Fitting an antibody to a lipoyl-binding domain

A protein surface that mixes methionines and prolines with lysines and acidic residues poses an awkward chemical problem. Covering its nonpolar groups also strips water from nearby charges, which then need suitable partners. An antibody Fv faced such a site on a lipoyl-binding domain-containing protein from Bilateria. All structures and effects on binding described here were computed rather than measured, and they may be mistaken.

Target sequence: MHFHPKALKDVKGQIGAPMPGKVVDIKVKEGSRIEKGKQLCVLSAMKMETVVNSPMSGTIKKIYITRDMHLEGDDLILEIE

Starting antibody: VH: EVQLLESGGGLVQPGGSLRLSCAASGFFFDNGIMMWVRQAPGKGLEWVSGINDQNDEAVYADSVKGRFTISRDNSKNTLYLQMNSLRAEDTAVYYCAYFFWDIVTGTFENIWGQGTMVTVSS VL: DIQMTQSPSTLSASVGDRVTITCRASQSIGTSLAWYQQKPGKAPKLLIYKATTLQSGVPSRFSGSGSGTEFTLTISSLQPDDFATYYCQQLFDDTTFGQGTKVEIK

Backbone model:
């Protein structure tokens, strides 16, 4: 059984998976200062690699994913503060 | 107005080639997957090929692998499908589609063209 | 390759009826499923994604349910505009469509 926290839509800075996919790479680490548009991670979706970019500037608070993890839609990737 | 418009369909003999185009207007391909989906007369939908708009990574259905090539031209905001070694079973309406995800809102959206007919017949 | 099987293939119903269409996956796909409506001569229209999420602009009489291997599309009260063919699509690892369910109004 897959169990992973979901990104809450009313909590700013919670970044969820836009669609199901496998984590191929993680481009940031906790504590990193990042700008809007920074690449956060790479997912394999529909057998194609898709980069998830940050919608906001801030500092990476916590990362909830690891390489090779399979995510479902809205699964929490990371938090930005 | 957001639109996808396919062109390049027509009648072709078995073994022939065609190049389909799909022009986007009212938006730019950005952070999504462009794809071709076909539908033979009276039949269901069949995914054909997709390409990532970030890095041009392409994937193909087994039925067309080696014969079809998906590509795009960013400067023209246009998706292409080069179809070689055409067979009667490739006869279909070919739809261009753009699937994109809004990471902030968590919404999944898609845009479809109206399709272009390809007929492979002697 | 994940196979999607829809049932029934054809369904006849009257305006006002509750209509249920099922889609079964050959392996678990979580909630990575979309539903489409297609009318003759037109491109497919997205109704539902993530198995249960209604697309903006789609009437609330449409709803989706299920996870894993079994999914349902329900039209709570069939309207004349709902006469169409419906497809499911899995988006788990690759993508494939079900064979379609034609809804005919009597």
């Amino acid at each position: 059984m897959h169990f992973h926290p979901k990104a809450l839509k009313d909590v700013k800075g919670q970044i969820g998976a836009p669609m199901p996919g496998k984590v191929v790479d993680i481009k940031v680490k906790e504590g990193s200062r990042i700008e809007k548009g920074k690449q956060l991670c790479v997912l394999s979706a529909m057998k194609m690699e898709t980069v998830v970019n940050s919608p906001m500037s801030g500092t990476i608070k916590k990362i909830y994913i690891t390489r090779d993890m399979h995510l479902e839609g809205d699964d929490l990737i990371l938090e930005i503060e | 107005e957001v639109q996808l418009l396919e062109s390049g369909g027509g009648l072709v003999q078995p073994g022939g080639s065609l190049r389909l185009s799909c022009a986007a207007s009212g938006f730019f391909f950005d952070n999504g997957i462009m794809m071709w989906v076909r539908q033979a007369p009276g039949k269901g939908l069949e995914w054909v090929s997709g390409i990532n708009d970030q890095n041009d990574e392409a994937v193909y259905a087994d039925s067309v692998k080696g014969r079809f090539t998906i590509s795009r031209d960013n400067s023209k905001n246009t998706l292409y499908l080069q179809m070689n070694s055409l067979r009667a079973e490739d006869t279909a309406v070919y739809y261009c589609a753009y699937f994109f995800w809004d990471i902030v809102t968590g919404t999944f959206e898609n845009i479809w063209g109206q399709g272009t007919m390809v007929t492979v017949s002697s | 390759d994940i196979q999607m099987t829809q049932s029934p293939s054809t369904l006849s119903a009257s305006v006002g009826d509750r209509v249920t269409i099922t889609c079964r996956a050959s392996q678990s796909i979580g909630t990575s499923l979309a539903w489409y409506q297609q009318k003759p001569g037109k491109a497919p229209k997205l109704l539902i994604y993530k198995a249960t999420t209604l697309q903006s602009g789609v009437p609330s009489r449409f709803s989706g349910s299920g996870s894993g291997t079994e999914f349902t599309l329900t039209i709570s009260s069939l309207q004349p505009d709902d006469f169409a063919t419906y497809y499911c699509q899995q988006l788990f690892d690759d993508t494939t469509f079900g064979q379609g369910t034609k809804v005919e109004i009597k």

Antibody residues carry H: for the heavy chain or L: for the light chain, while target residues have no prefix. Numbering is sequential along each chain. A script chose the replacements, and each candidate was built on the running best and compared with it. The starting antibody, which had no reliably modelled pose, held that role first.

The first candidate, H:I51V + L:F92N, underperformed the start in silico. It shortened a nonpolar side chain in CDR-H2 and exchanged an aromatic ring in CDR-L3 for a small amide. The pose remained uncertain, so no contacts could explain the result, and the start was retained.

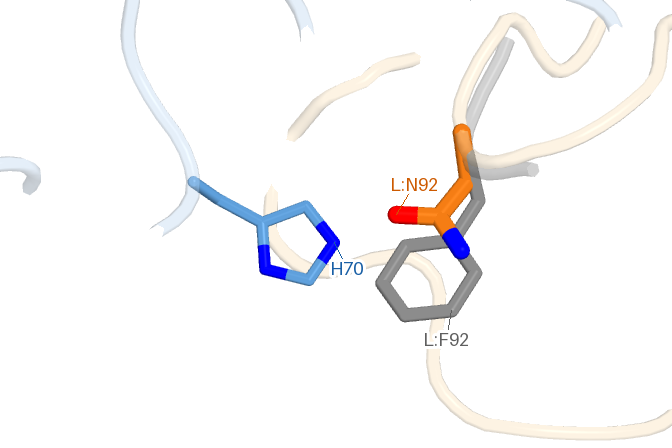
L:F92N is shown near target H70 with the old binder laid onto the new pose, the old side chain in gray, the new one in orange and the target in blue. Only one of the repeated predictions is pictured each time, with dashes for its possible hydrogen bonds; the discussion ignores those that don't recur across predictions.

H:G50R + H:F99H also underperformed in silico and was dropped. It put a long cation in CDR-H2 and a more polar ring in CDR-H3, again without yielding a pose dependable enough to interpret.

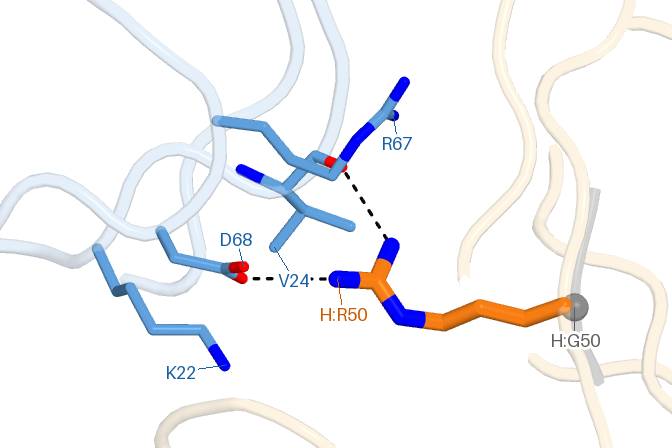
H:G50R is shown with target K22, V24, R67 and D68, with the old binder laid onto the new pose.

With H:G106F + L:F92W, the antibody outperformed the start in silico and became the running best. A credible pose now emerged. In CDR-H3, H:F106 lay against A7, K9 and D74, while L:W92 in CDR-L3 met H70. Aromatic rings can cover both a histidine and the carbon stretches of charged side chains, so these two plausibly served as anchors, although their separate contributions were unknown.

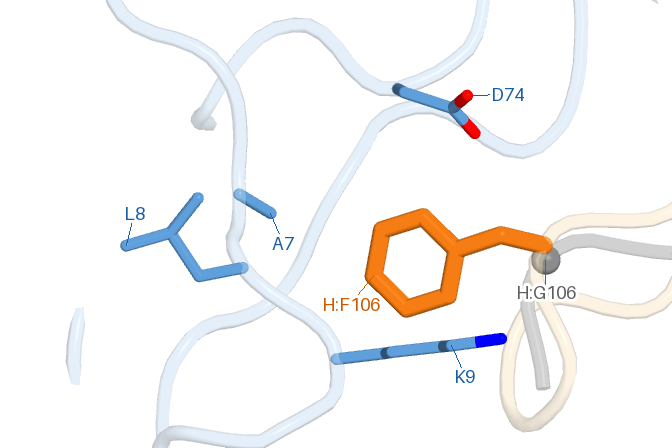
H:G106F is shown with target A7, L8, K9 and D74.

Next came L:G30R + L:L91I, which outperformed the running best in silico and was carried forward. The CDR-L1 glycine had only grazed E72, whereas arginine rested against it and formed salt bridges with E72 and D75. That pairing may have outweighed the nearby positive charge of K6. In CDR-L3, isoleucine settled against P20, which leucine had merely brushed. Elsewhere, packing was added at M48, T50 and L71, though L:D93 lost a backbone hydrogen bond with K47.

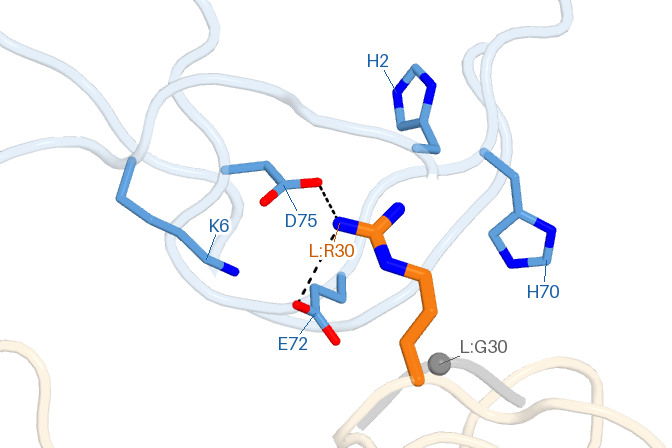
L:G30R is shown with target H2, K6, H70, E72 and D75.

The candidate L:S32D + L:D94R underperformed by a wide margin in silico and was discarded. L:S32 in CDR-L1 had sat at the edge of P20 and E72, and L:D94 in CDR-L3 had leaned on K47. Afterwards the antibody could not be placed reliably. Repulsion was a reasonable suspect, since the replacements would have put an acid near a glutamate and an arginine beside a lysine.

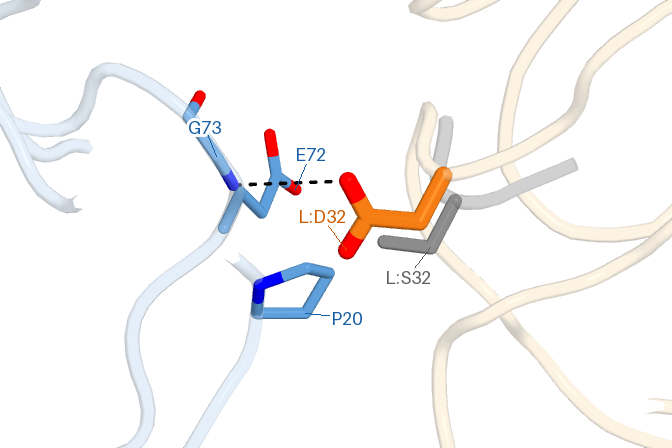
L:S32D is shown with target P20, E72 and G73.

H:E57S + L:T95V outperformed the running best in silico and took its place. In CDR-H2, the glutamate had packed against M48 and hydrogen-bonded to the backbone of E49, but it also held two negative charges close together. Serine kept the bond without the charge. In CDR-L3, valine preserved threonine's contact with M46 while trading a hydroxyl for a methyl, probably a better match for methionine. The L:D93 backbone bond to K47 returned, although some heavy-chain packing on K47, M48 and T50 disappeared.

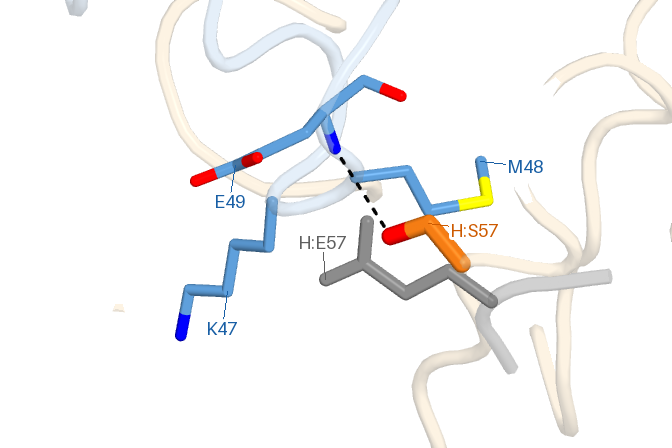
H:E57S is shown with target K47, M48 and E49.

Combining L:S32V + L:V95A gave a candidate that underperformed heavily in silico and was not kept. The serine had lain against P20 and the original valine against M46, but no trustworthy pose survived the changes. A branched side chain may have crowded P20, or alanine may have been too short to cover M46.

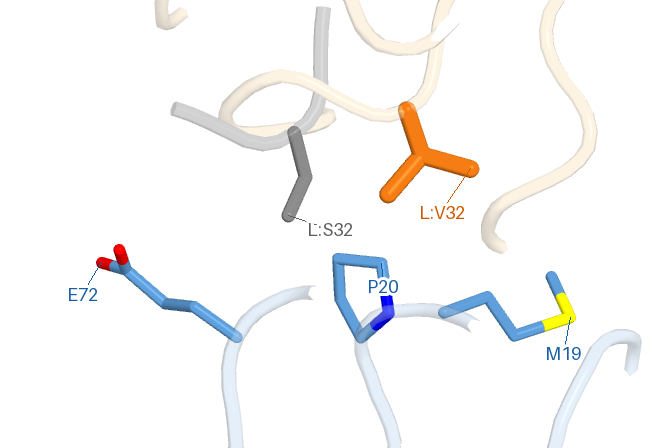
L:S32V is shown with target M19, P20 and E72.

At the same positions, L:S32M + L:V95W likewise underperformed greatly in silico, leaving the running best unchanged. Methionine contacted H70 instead of P20, and tryptophan still reached M46. However, H:S57 lost its bond to E49, H:I103 left P18 and H:F106 left D74. These heavy-chain losses suggested that extra bulk in the light chain had shifted the whole antibody.

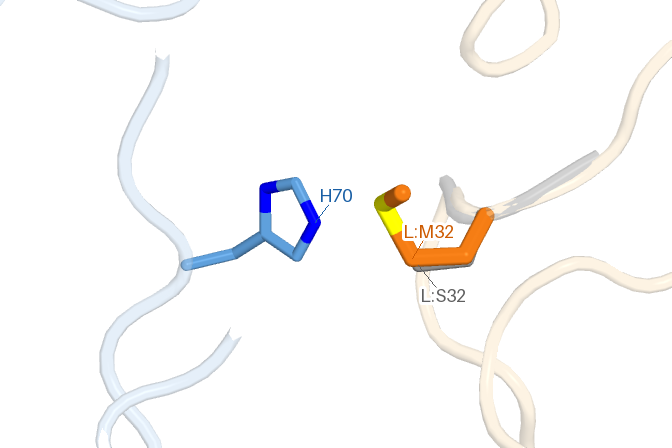
L:S32M is shown with target H70, with the old binder laid onto the new pose.

H:I51F + L:W92K underperformed severely in silico and was set aside. Either residue at H:51 only skimmed M48. The tryptophan, by contrast, had spread across P20, H70, L71 and E72, with a backbone hydrogen bond to H70, and lysine retained just a faint contact with P20. The H:S57 bond to E49 and the L:D94 contact with K47 also vanished. Loss of the broad ring seemed the likelier cause, though it was not tested alone.

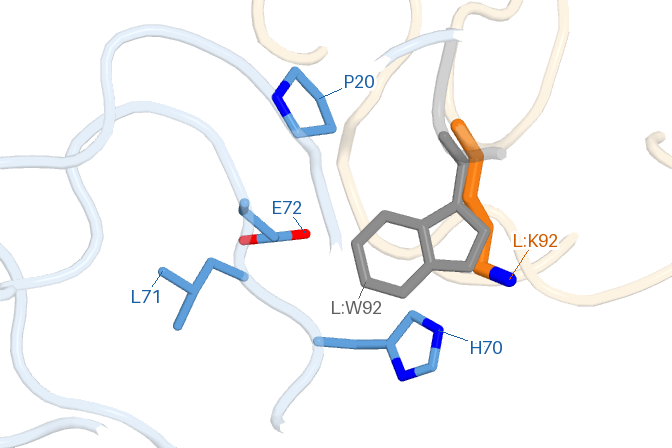
L:W92K is shown with target P20, H70, L71 and E72.

The pair H:G50L + L:D94S underperformed in silico, so the running best stood. Leucine in CDR-H2 made fuller contact with M48 than glycine had, but serine largely gave up the aspartate's packing against K47, along with its complementary charge. H:M35 also left M46, L:S32 left P20 and H:S57 lost its bond to E49. The added coverage of M48 apparently did not repay these losses.

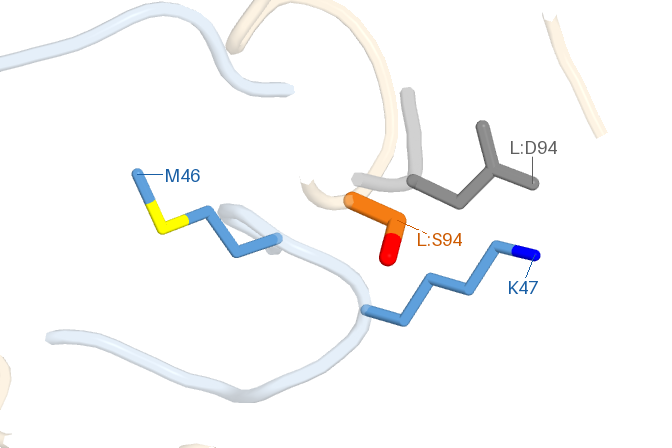
L:D94S is shown with target M46 and K47.

When H:I33T + L:K50G was tried, it underperformed sharply in silico and was rejected. In CDR-H1, isoleucine had spanned M19, M46 and M48, whereas the smaller, more polar threonine reached only M46. In CDR-L2, glycine erased the lysine's salt bridge to D74. Hydrogen bonds from H:S57 to E49 and from the L:T31 backbone to E72 went too. Either the thinner methionine coverage or the missing charge pair could have driven the decline.

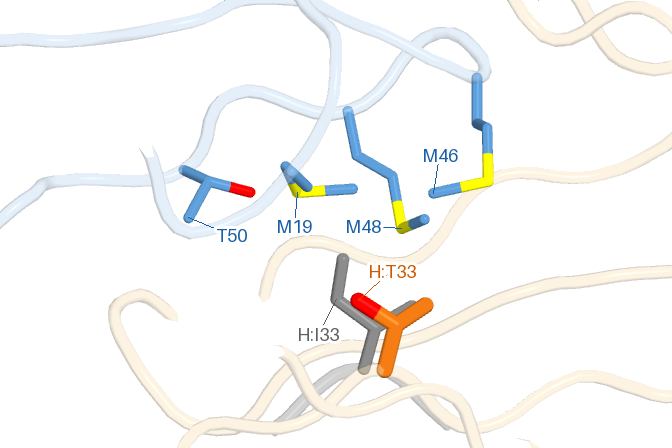
H:I33T is shown with target M19, M46, M48 and T50.

H:G50Q + L:T31S underperformed the running best by a large margin in silico and went no further. Glutamine reached M48 and bonded to the M46 backbone, yet H:M35 lost M46 and H:S57 lost its E49 bond, just as with leucine at H:50. This repetition hinted that glycine left room its neighbours needed. In CDR-L1, serine kept threonine's backbone bond to E72 but not its side-chain bond, and in CDR-L3 the L:D93 backbone bond to K47 broke.

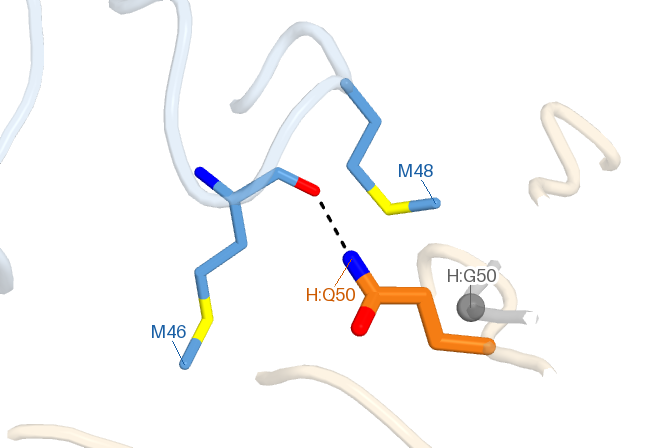
H:G50Q is shown with target M46 and M48.

The candidate H:A58T + H:F99Y outperformed the running best in silico, and both replacements were kept. Threonine in CDR-H2 brushed M48, where alanine had made no lasting contact, and neighbouring H:V59 regained K47. Tyrosine in CDR-H3 actually lost the contact that phenylalanine had made with M46. These contacts did not clearly explain the gain.

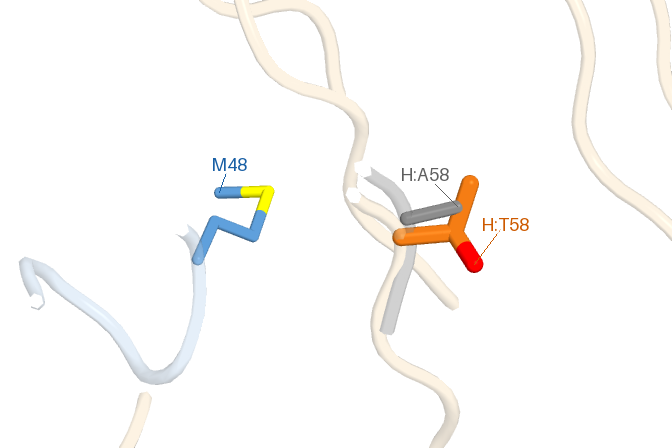
H:A58T is shown with target M48.

H:F106Y + L:W92Q strongly underperformed in silico and was dropped. Phenylalanine had covered A7, L8, K9 and D74, but tyrosine held only K9. Glutamine reduced the tryptophan's broad footprint to a glancing touch on H70. In addition, H:I103 and H:V104 came away from P55, and L:D93 lost a salt bridge with K47. Both apparent aromatic anchors had been disturbed together, so neither could take sole blame.

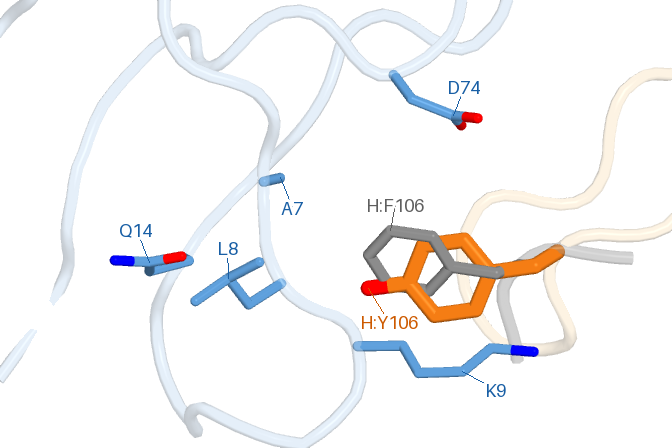
H:F106Y is shown with target A7, L8, K9, Q14 and D74.

With H:S57E + H:F106Y, the antibody again underperformed badly in silico, and the running best stayed. Tyrosine hydrogen-bonded to the Q14 backbone but once more packed only against K9. Glutamate kept serine's bond to the E49 backbone while bringing back the like charge. Some contacts formed elsewhere, but L:T31 and L:W92 lost their backbone bonds to E72 and H70. The tyrosine hydroxyl may have displaced the ring in both candidates, with repulsion possibly adding to the cost here.

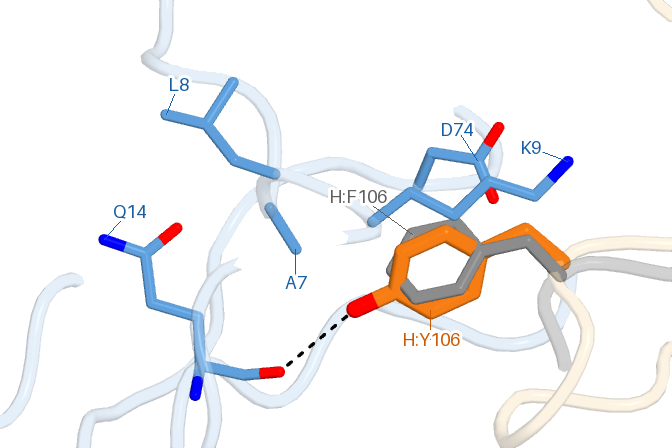
H:F106Y is shown in this candidate with target A7, L8, K9, Q14 and D74.

The overall best therefore carried H:E57S + H:A58T + H:F99Y + H:G106F + L:G30R + L:L91I + L:F92W + L:T95V. It far outperformed the start in silico, and its interface was predicted with moderate confidence.

Final antibody: VH: EVQLLESGGGLVQPGGSLRLSCAASGFFFDNGIMMWVRQAPGKGLEWVSGINDQNDSTVYADSVKGRFTISRDNSKNTLYLQMNSLRAEDTAVYYCAYYFWDIVTFTFENIWGQGTMVTVSS VL: DIQMTQSPSTLSASVGDRVTITCRASQSIRTSLAWYQQKPGKAPKLLIYKATTLQSGVPSRFSGSGSGTEFTLTISSLQPDDFATYYCQQIWDDVTFGQGTKVEIK

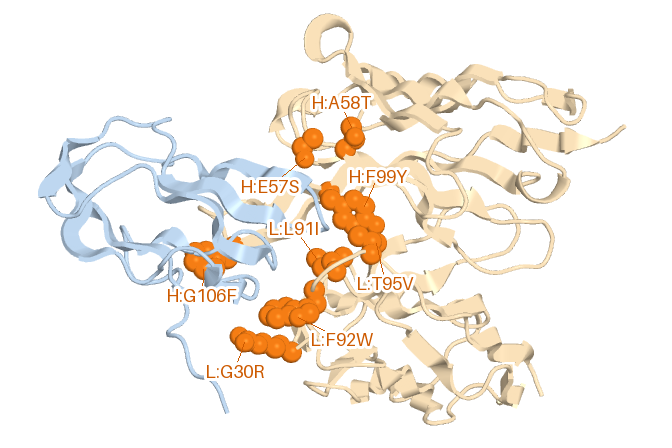
The whole final complex is shown with the target in pale blue, the binder in pale orange and the side chains that differ from the start as orange spheres.

Because replacements came in pairs, the preferences of single positions remained inferences. The predictions favored two aromatic anchors, phenylalanine at H:106 against A7, L8, K9 and D74, and tryptophan at L:92 across P20, H70, L71 and E72. They also favored medium-sized nonpolar side chains over the target's methionines and P20, supplied by H:I33, H:M35, L:I91 and L:V95. H:W101, H:I103 and H:V104 together covered P18, M19 and P55, but were never varied.

Around that core, the predictions favored complementary polar groups: L:K50 opposite D74, L:R30 and L:T31 beside E72, L:D93 and L:D94 at K47, and a neutral serine at H:57 near E49. L:R30 ended up lying against target H2 and E72 without its earlier salt bridges, so the role of its charge was less certain. The changes to avoid, by the same predictions, were placing like charges together, making the anchors more polar, enlarging H:G50 or L:S32, and moving far from valine's size at L:95.